User: The target is a DUF3298 domain-containing protein from Mycobacteriaceae, paired with a 94-residue minibinder.

Target sequence: MIALTAGLGLPAGAGAAPKNYCTELKGIETSGVCKIALTDPGYTVDISFPTAYPDLKSVADYISKTRDDFLNIARGSAARTSPYALSITATKYGSAIPPRGTTGMVLTTYQNVGAAHPQISYKSFNWDQTYRKPITWETLWQPTADPLPVVFRTVQNDVNAQAGQPVPISPEAGLDPANYQNFAVTNDGVIFFFSRGTLLPEAAGAMQVLVPRSLIDPMLA

Starting binder: GRLRFTAPARNGDDAEVEVVVERSGPGEFFININNRDGSTAMFVVRILGFDEDDPADLERLIRALRRLLAQTDDPDVRRQLRAVIAELRRRQRR

Structure prediction before any mutation:
């Protein structure tokens, strides 16, 4: 008994006791949701995210950097016709892939600093509940799989359908793993999230595309 | 455009909901759902042929929200989307 508890209390390596990341971000947590709200005549910040995520440090670090980068701009003296705004919300995702499945979270960020269009971006976090580690583009697939031809074709078709007209994606961009780093693993497949101005021309905006399991299941890890 | 209505919250009590739908690019709309309990949800949807100033275009908005609902398994987000869709359908029947 004492040896088991002493083993659990062993040195603070990566397994140190969880911090209260909501408090560190100067937020207020209610019913498992951390809220951060700042109001100023020149800007607003409204951030909301759930705190029950296994790798909450990574989520908190991303939110902290995103907020600080926005505040560095918003507290400047640039003239503006309306307050600058930052909003971040979260959507939870999961799959029941045996034995324990996956859990994930996608942050949607809206940022308006006076540009012609607001910035709309996504940041995803995915967690393998069996191996208790993050899922990355590289670990999402079996090591020998070549998923990009199937994924690119599916994305091109769905982008065209969503736009109601052809929006060609170059093979250089469509076959570049760097453009597929934000995704959510679900029971229905993998949803890829494309921030404004990443895979697609800025005028095409932000999109999400489901790549169904029927097309990729043999390649998934 | 803005929609304000009352819908059952998670605890069964009625709450005010505000849905803001704004064009953010060609065929691209930013949807922000604000609830009295302080929760918010933001979505980007693609709606072909939607004129945000034309109240008869509710069906296109409903279709876009149903597509989003089919891709989301977050129970809080799903409840919000269902409540918005139900309200839009009630407005269609008027």
């Amino acid at each position: 008994m004492i040896a088991l508890t002493a083993g659990l209390g062993l040195p603070a390596g990566a397994g140190a006791a969880p911090k209260n990341y909501c408090t560190e971000l100067k937020g207020i947590e209610t019913s498992g949701v951390c809220k951060i709200a700042l109001t100023d005549p020149g800007y607003t910040v409204d951030i909301s995210f759930p705190t029950a995520y296994p790798d909450l440090k990574s989520v908190a670090d991303y939110i902290s950097k995103t907020r600080d980068d926005f505040l560095n701009i918003a507290r400047g003296s640039a003239a503006r016709t309306s307050p600058y705004a930052l909003s971040i919300t979260a959507t939870k995702y999961g799959s029941a892939i045996p034995p324990r499945g996956t859990t994930g979270m996608v942050l949607t960020t809206y940022q308006n600093v006076g540009a012609a269009h607001p910035q709309i971006s996504y940041k995803s976090f995915n967690w393998d509940q069996t191996y208790r580690k993050p899922i990355t583009w590289e670990t999402l697939w079996q090591p020998t799989a070549d998923p990009l031809p199937v994924v690119f074709r599916t994305v091109q078709n769905d982008v065209n359908a969503q736009a109601g007209q052809p929006v060609p994606i170059s093979p250089e961009a469509g076959l570049d793993p760097a453009n597929y780093q934000n995704f959510a693993v679900t029971n229905d497949g993998v949803i890829f999230f494309f921030s404004r101005g990443t895979l697609l021309p800025e005028a095409a905006g932000a999109m999400q595309v489901l790549v169904p399991r029927s097309l990729i299941d043999p390649m998934l890890a | 455009g803005r929609l304000r209505f009352t819908a059952p919250a998670r605890n069964g009590d009625d709450a005010e909901v505000e849905v803001v739908v704004e064009r953010s690019g060609p065929g691209e709309f930013f949807i922000n759902i604000n609830n009295r309990d302080g929760s918010t949800a933001m979505f980007v949807v693609r709606i072909l042929g939607f004129d945000e100033d034309d109240p008869a275009d509710l069906e296109r908005l409903i279709r876009a929200l149903r597509r989003l609902l089919a891709q989301t398994d977050d129970p809080d987000v799903r409840r919000q989307l269902r409540a918005v869709i139900a309200e839009l359908r009630r407005r269609q029947r008027r």

What is the site like?

Model: It is mostly strands, bordered by loops and helices. Binder M42 lies across target S87, I88, T89, T108 and Y110, while binder E28 and R67 form salt bridges with target R196 and D158, respectively. All structures and binding outcomes here are computed, not measured. Each step modifies the baseline, the best design so far.

User: What do A41→L, M42→S and L48→N do?

Model: On the binder's third strand, A41 grazes target T89 and M42 covers the patch just described; loop residue L48 rests on target G164. Predicted affinity decreases sharply, with no reliable pose. Losing methionine's broad packing is a plausible cause, though it isn't isolated.

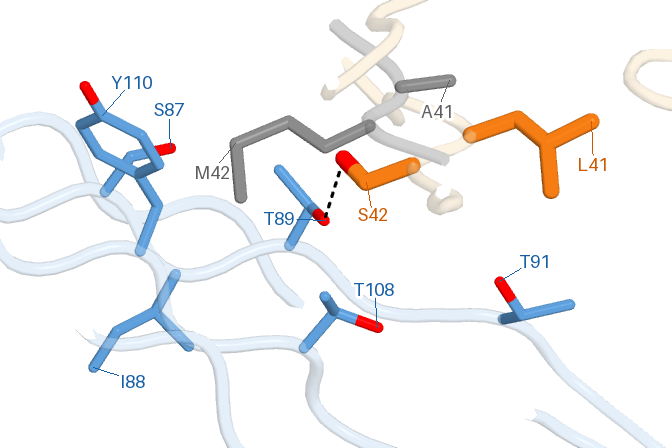
M42→S and A41→L near target T89 and Y110, with old side chains gray, new ones orange and target residues blue. Each close-up shows one of several predicted models, with close polar atoms joined by dashes; a bond that most other predictions lack is treated as absent in the text.

User: And S24→L, T40→A and M42→D?

Model: In a binder loop, S24's backbone hydrogen-bonds to target H117 and R196; T40 brushes target T89, beside M42. The modelled interface deteriorates severely, leaving placement uncertain. Both serine and aspartate would sacrifice M42's nonpolar packing, but the accompanying substitutions may also matter.

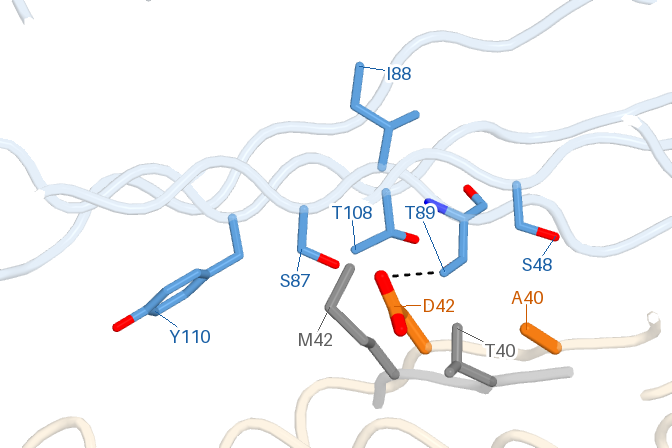
M42→D and T40→A near target S87, T89 and Y110.

User: What about L48→P alone?

Model: The leucine touches target G164. Predicted affinity increases, making this the baseline. Proline rests on target A163, while binder E22 and F30 gain packing on target Y110 and I120, respectively. A stiffer loop may seat the neighboring strands better.

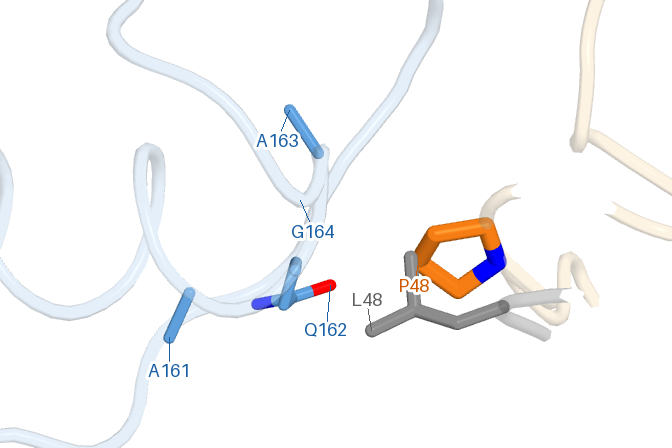
L48→P beside target A163 and G164.

User: How does E28→Q fare?

Model: On the second strand, E28 pairs with target R196, touches G205 and hydrogen-bonds to A206's backbone. The variant is a poorer predicted binder. Glutamine keeps the latter contacts and adds a bond to target A204's backbone, which apparently cannot replace the salt bridge.

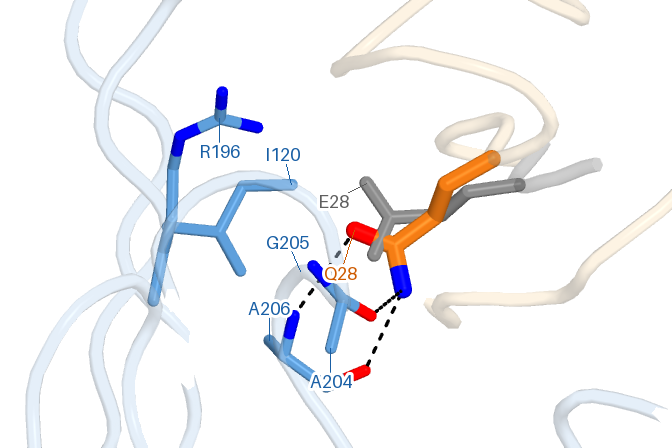
E28→Q near target R196, A204 and A206.

User: And D73→Q?

Model: This loop aspartate only skims target K92 and G94. The modelled interface improves, and Q73 is kept. Glutamine hydrogen-bonds to target G94's backbone, probably helped by its longer reach and an amide that can donate hydrogen bonds.

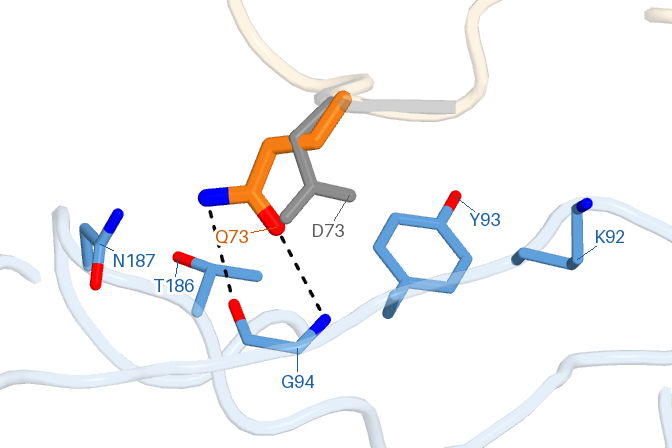
D73→Q beside target K92, Y93 and G94.

User: What happens with V44→P?

Model: On the third strand, V44 sits against target I120. Predicted affinity is essentially unchanged, so the baseline stays. Proline keeps that contact. Elsewhere, gains and losses may cancel: binder S39 reaches target V33, for example, but binder E28 loses its bond to target A206.

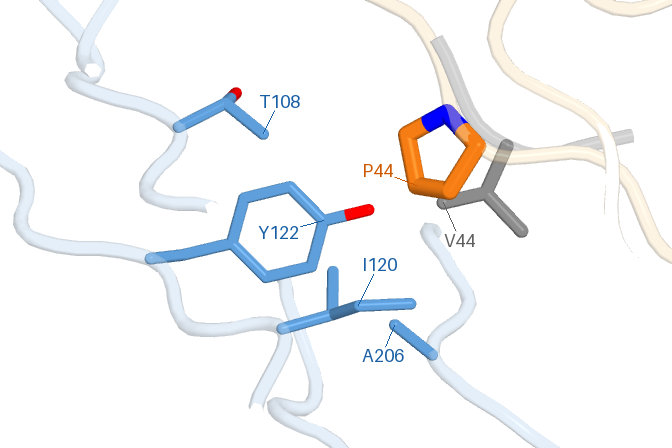
V44→P near target I120 and Y122.

User: What about R67→Q, L68→K and Q73→N?

Model: In the first helix, R67 pairs with target D158 and touches Q162, while L68 grazes target Q208. Q73 bonds to target G94. This variant is far inferior by the score and has no dependable pose. A lost salt bridge, a charge replacing leucine or a shorter amide could each contribute.

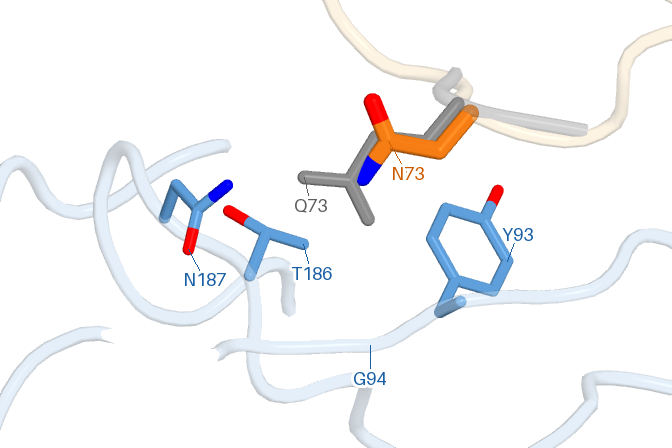
Q73→N near target G94, with the variant overlaid on the earlier pose.

User: And E28→Q on the present baseline?

Model: E28 still contacts target R196, G205 and A206. Predicted affinity decreases. Glutamine retains the last two contacts, but the salt bridge disappears, as does binder S24's backbone bond to target R196. That suggests a nearby negative charge matters.

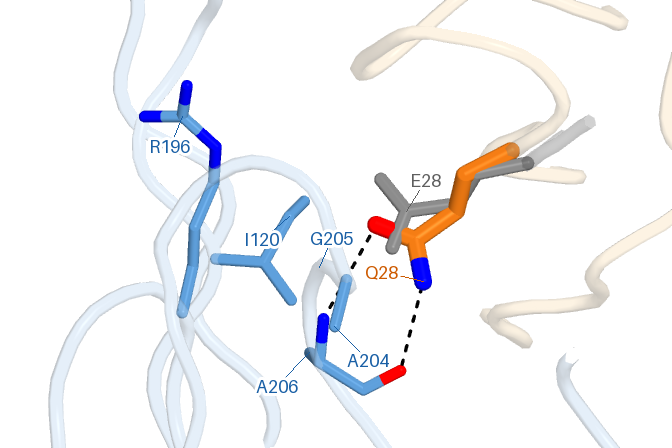
E28→Q beside target R196, G205 and A206.

User: What comes of S24→N, P26→L and R67→L?

Model: S24 touches target P118 and bonds to R196, P26 brushes target H117 and A203, and R67 pairs with target D158. The result is a much poorer predicted binder that cannot be placed reliably. Both steps removing R67 fare badly, hinting that its salt bridge matters, although neither isolates it.

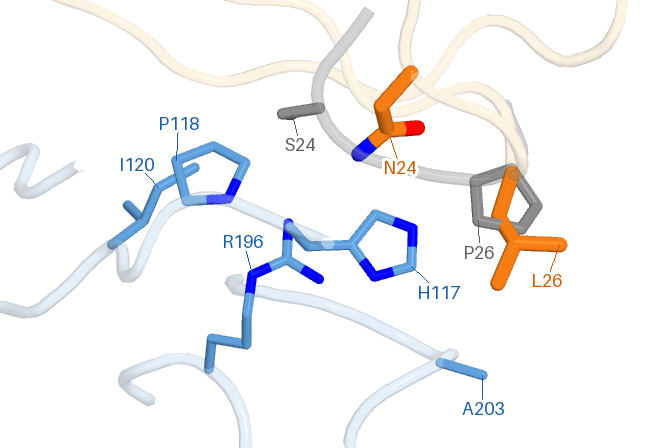
S24→N and P26→L near target H117, P118 and R196, overlaid on the earlier pose.

User: How about G25→D, A41→Q and V44→P?

Model: Loop residue G25 scarcely reaches target H117 and R196, A41 grazes target T89, and V44 contacts target I120. The modelled interface improves, and all three enter the baseline. D25 forms a salt bridge with target R196, Q41 bonds to target A90's backbone and lies against T91, and P44 stays on target I120. Since proline alone is neutral, the new polar contacts probably explain the gain, despite lost hydrogen bonds at binder S24 and E28.

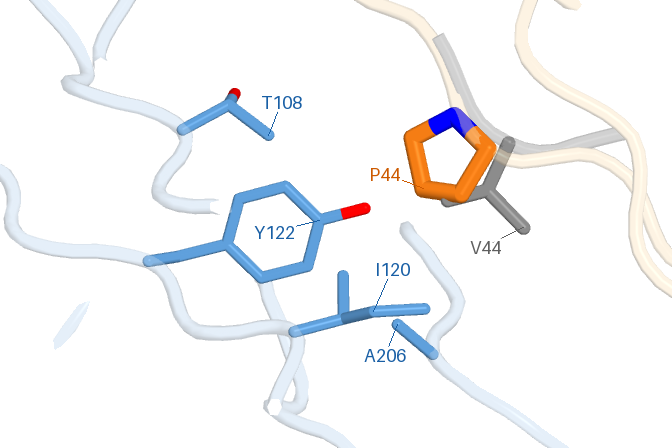
V44→P among target I120, Y122 and A206.

User: And L88→A?

Model: This second-helix leucine has no lasting target contact. Predicted affinity holds about level, and the baseline stands. Alanine makes none either, which probably explains the indifference, though binder L68 loses its packing on target Q208.

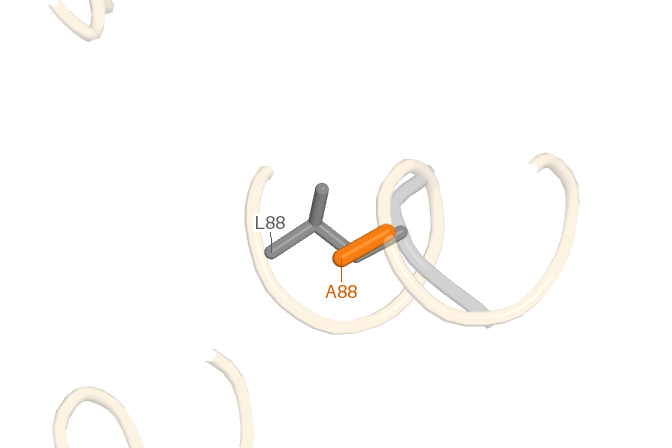
L88→A, with no target residue close enough to draw.

User: What do Q41→K, P44→E and D74→N do?

Model: Q41 engages target A90 and T91, P44 touches target I120, and loop residue D74 now has no stable partner. Predicted affinity decreases greatly, and no trustworthy pose emerges. Placing a charge against isoleucine is one likely cost.

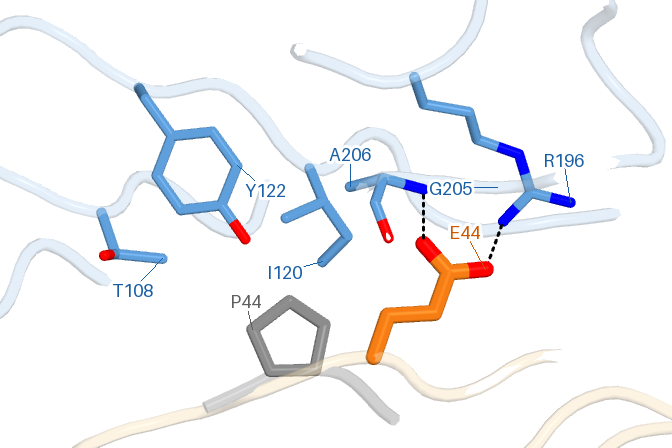
P44→E near target I120 and Y122, overlaid on the earlier pose.

User: And P44→D by itself?

Model: The proline rests against target I120. The modelled interface deteriorates drastically, without a credible pose. With valine and proline both tolerated, this position appears to need nonpolar packing; burying a carboxylate strips away its water at considerable cost.

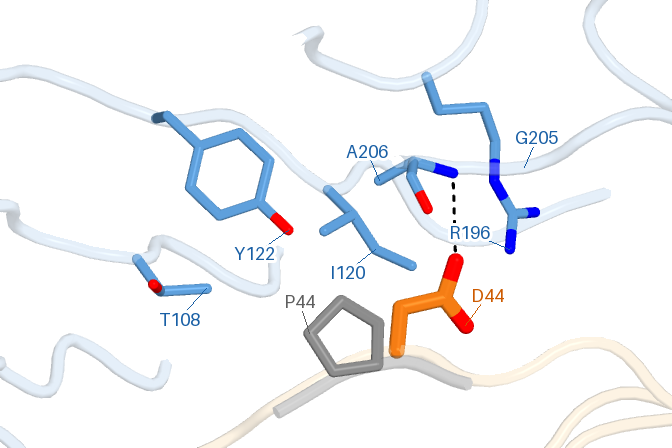
P44→D near target I120, Y122 and A206.

User: What about E22→V?

Model: This loop glutamate hydrogen-bonds to target Y110 and lies against it and P118. The variant is about equal by the score and isn't kept. Valine makes no persistent contact, and binder D25 loses its salt bridge. The contacts don't explain why this costs so little.

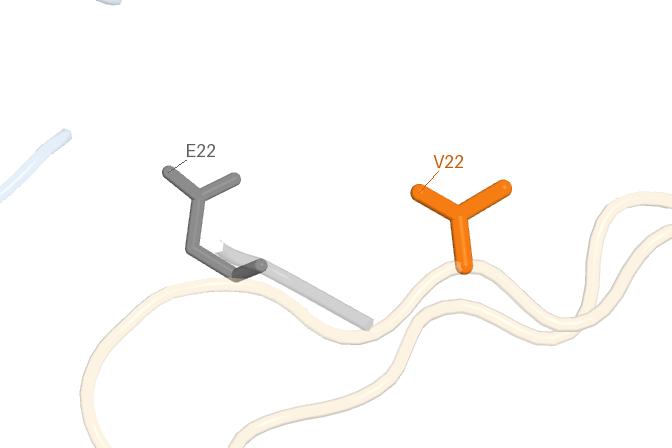
E22→V, with the old binder overlaid on the new pose and no target residue close enough to draw.

User: And S24→R?

Model: S24 now only skims target A116 and P118. Predicted affinity hardly moves, so serine stays. Arginine bonds to target A115's backbone, and binder T40 gains a backbone bond with target A90. Immobilizing a long, flexible side chain may offset those gains.

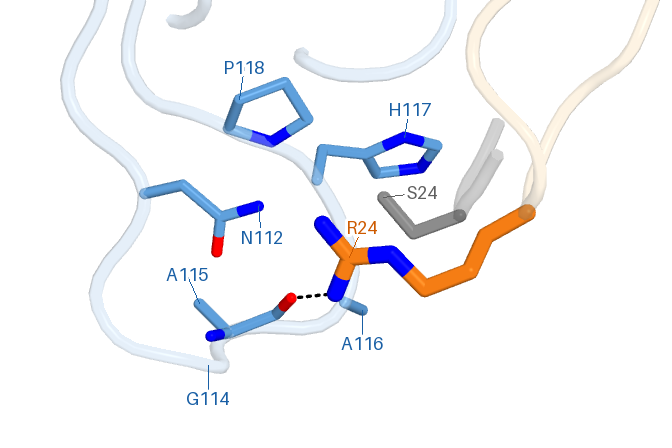
S24→R near target A115, A116 and P118.

User: What happens with E28→Q, F43→H and I47→L?

Model: E28 now just rests on target I120, third-strand F43 touches target T91, and loop residue I47 has no regular target contact. This is a better predicted binder and becomes the baseline. Q28 stays on target I120, H43 grazes target T91, Y93 and Q208, and L47 remains unengaged. Binder R46 gains packing on target G205, while binder L68 loses target Q208. Glutamine may be acceptable now because binder D25 pairs with target R196, but the contacts don't clearly explain the gain, and no single substitution can take credit.

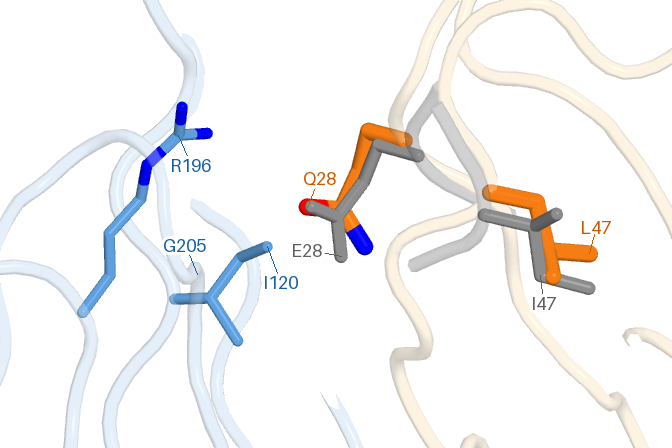
E28→Q and I47→L, with target I120, R196 and G205.

User: Which design is best overall?

Model: That latest baseline, carrying G25→D, E28→Q, A41→Q, F43→H, V44→P, I47→L, L48→P and D73→Q. It is far superior to the start by the score, with a confidently predicted interface.

Final binder: GRLRFTAPARNGDDAEVEVVVERSDPGQFFININNRDGSTQMHPVRLPGFDEDDPADLERLIRALRRLLAQTQDPDVRRQLRAVIAELRRRQRR

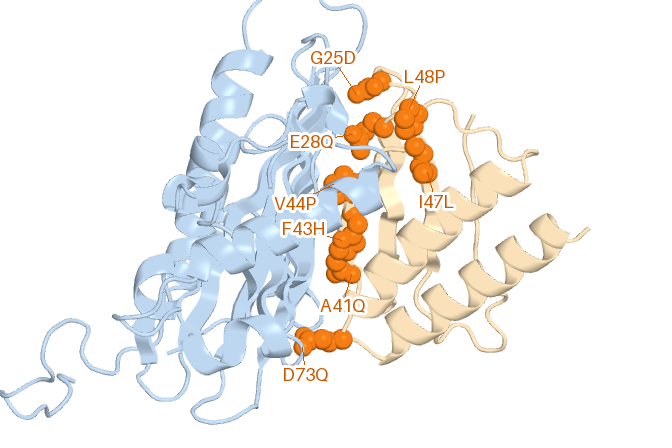
The whole final complex, with the target pale blue, the binder pale orange and side chains differing from the start as orange spheres.

User: What does this target want from a binder?

Model: The predictions favor a nonpolar center: binder M42 across target T89, T108 and Y110, binder F30 on target Y110 and I120, and proline or valine at binder position 44 against target I120. Proline also suits binder loop position 48.

Around that center, they favor an acidic side chain near target R196, supplied by binder position 25 or 28, and probably binder R67 opposite target D158. Glutamine suits binder position 73, and perhaps 41, by reaching the target's backbone. Binder positions 22, 24 and 88 tolerate the single substitutions tried.

The predictions argue against acidic residues at binder position 44, and against neutralizing binder E28 while it is target R196's only salt-bridge partner. Polar replacements for binder M42 and removal of binder R67 also look unfavorable, although that evidence comes only from combined substitutions.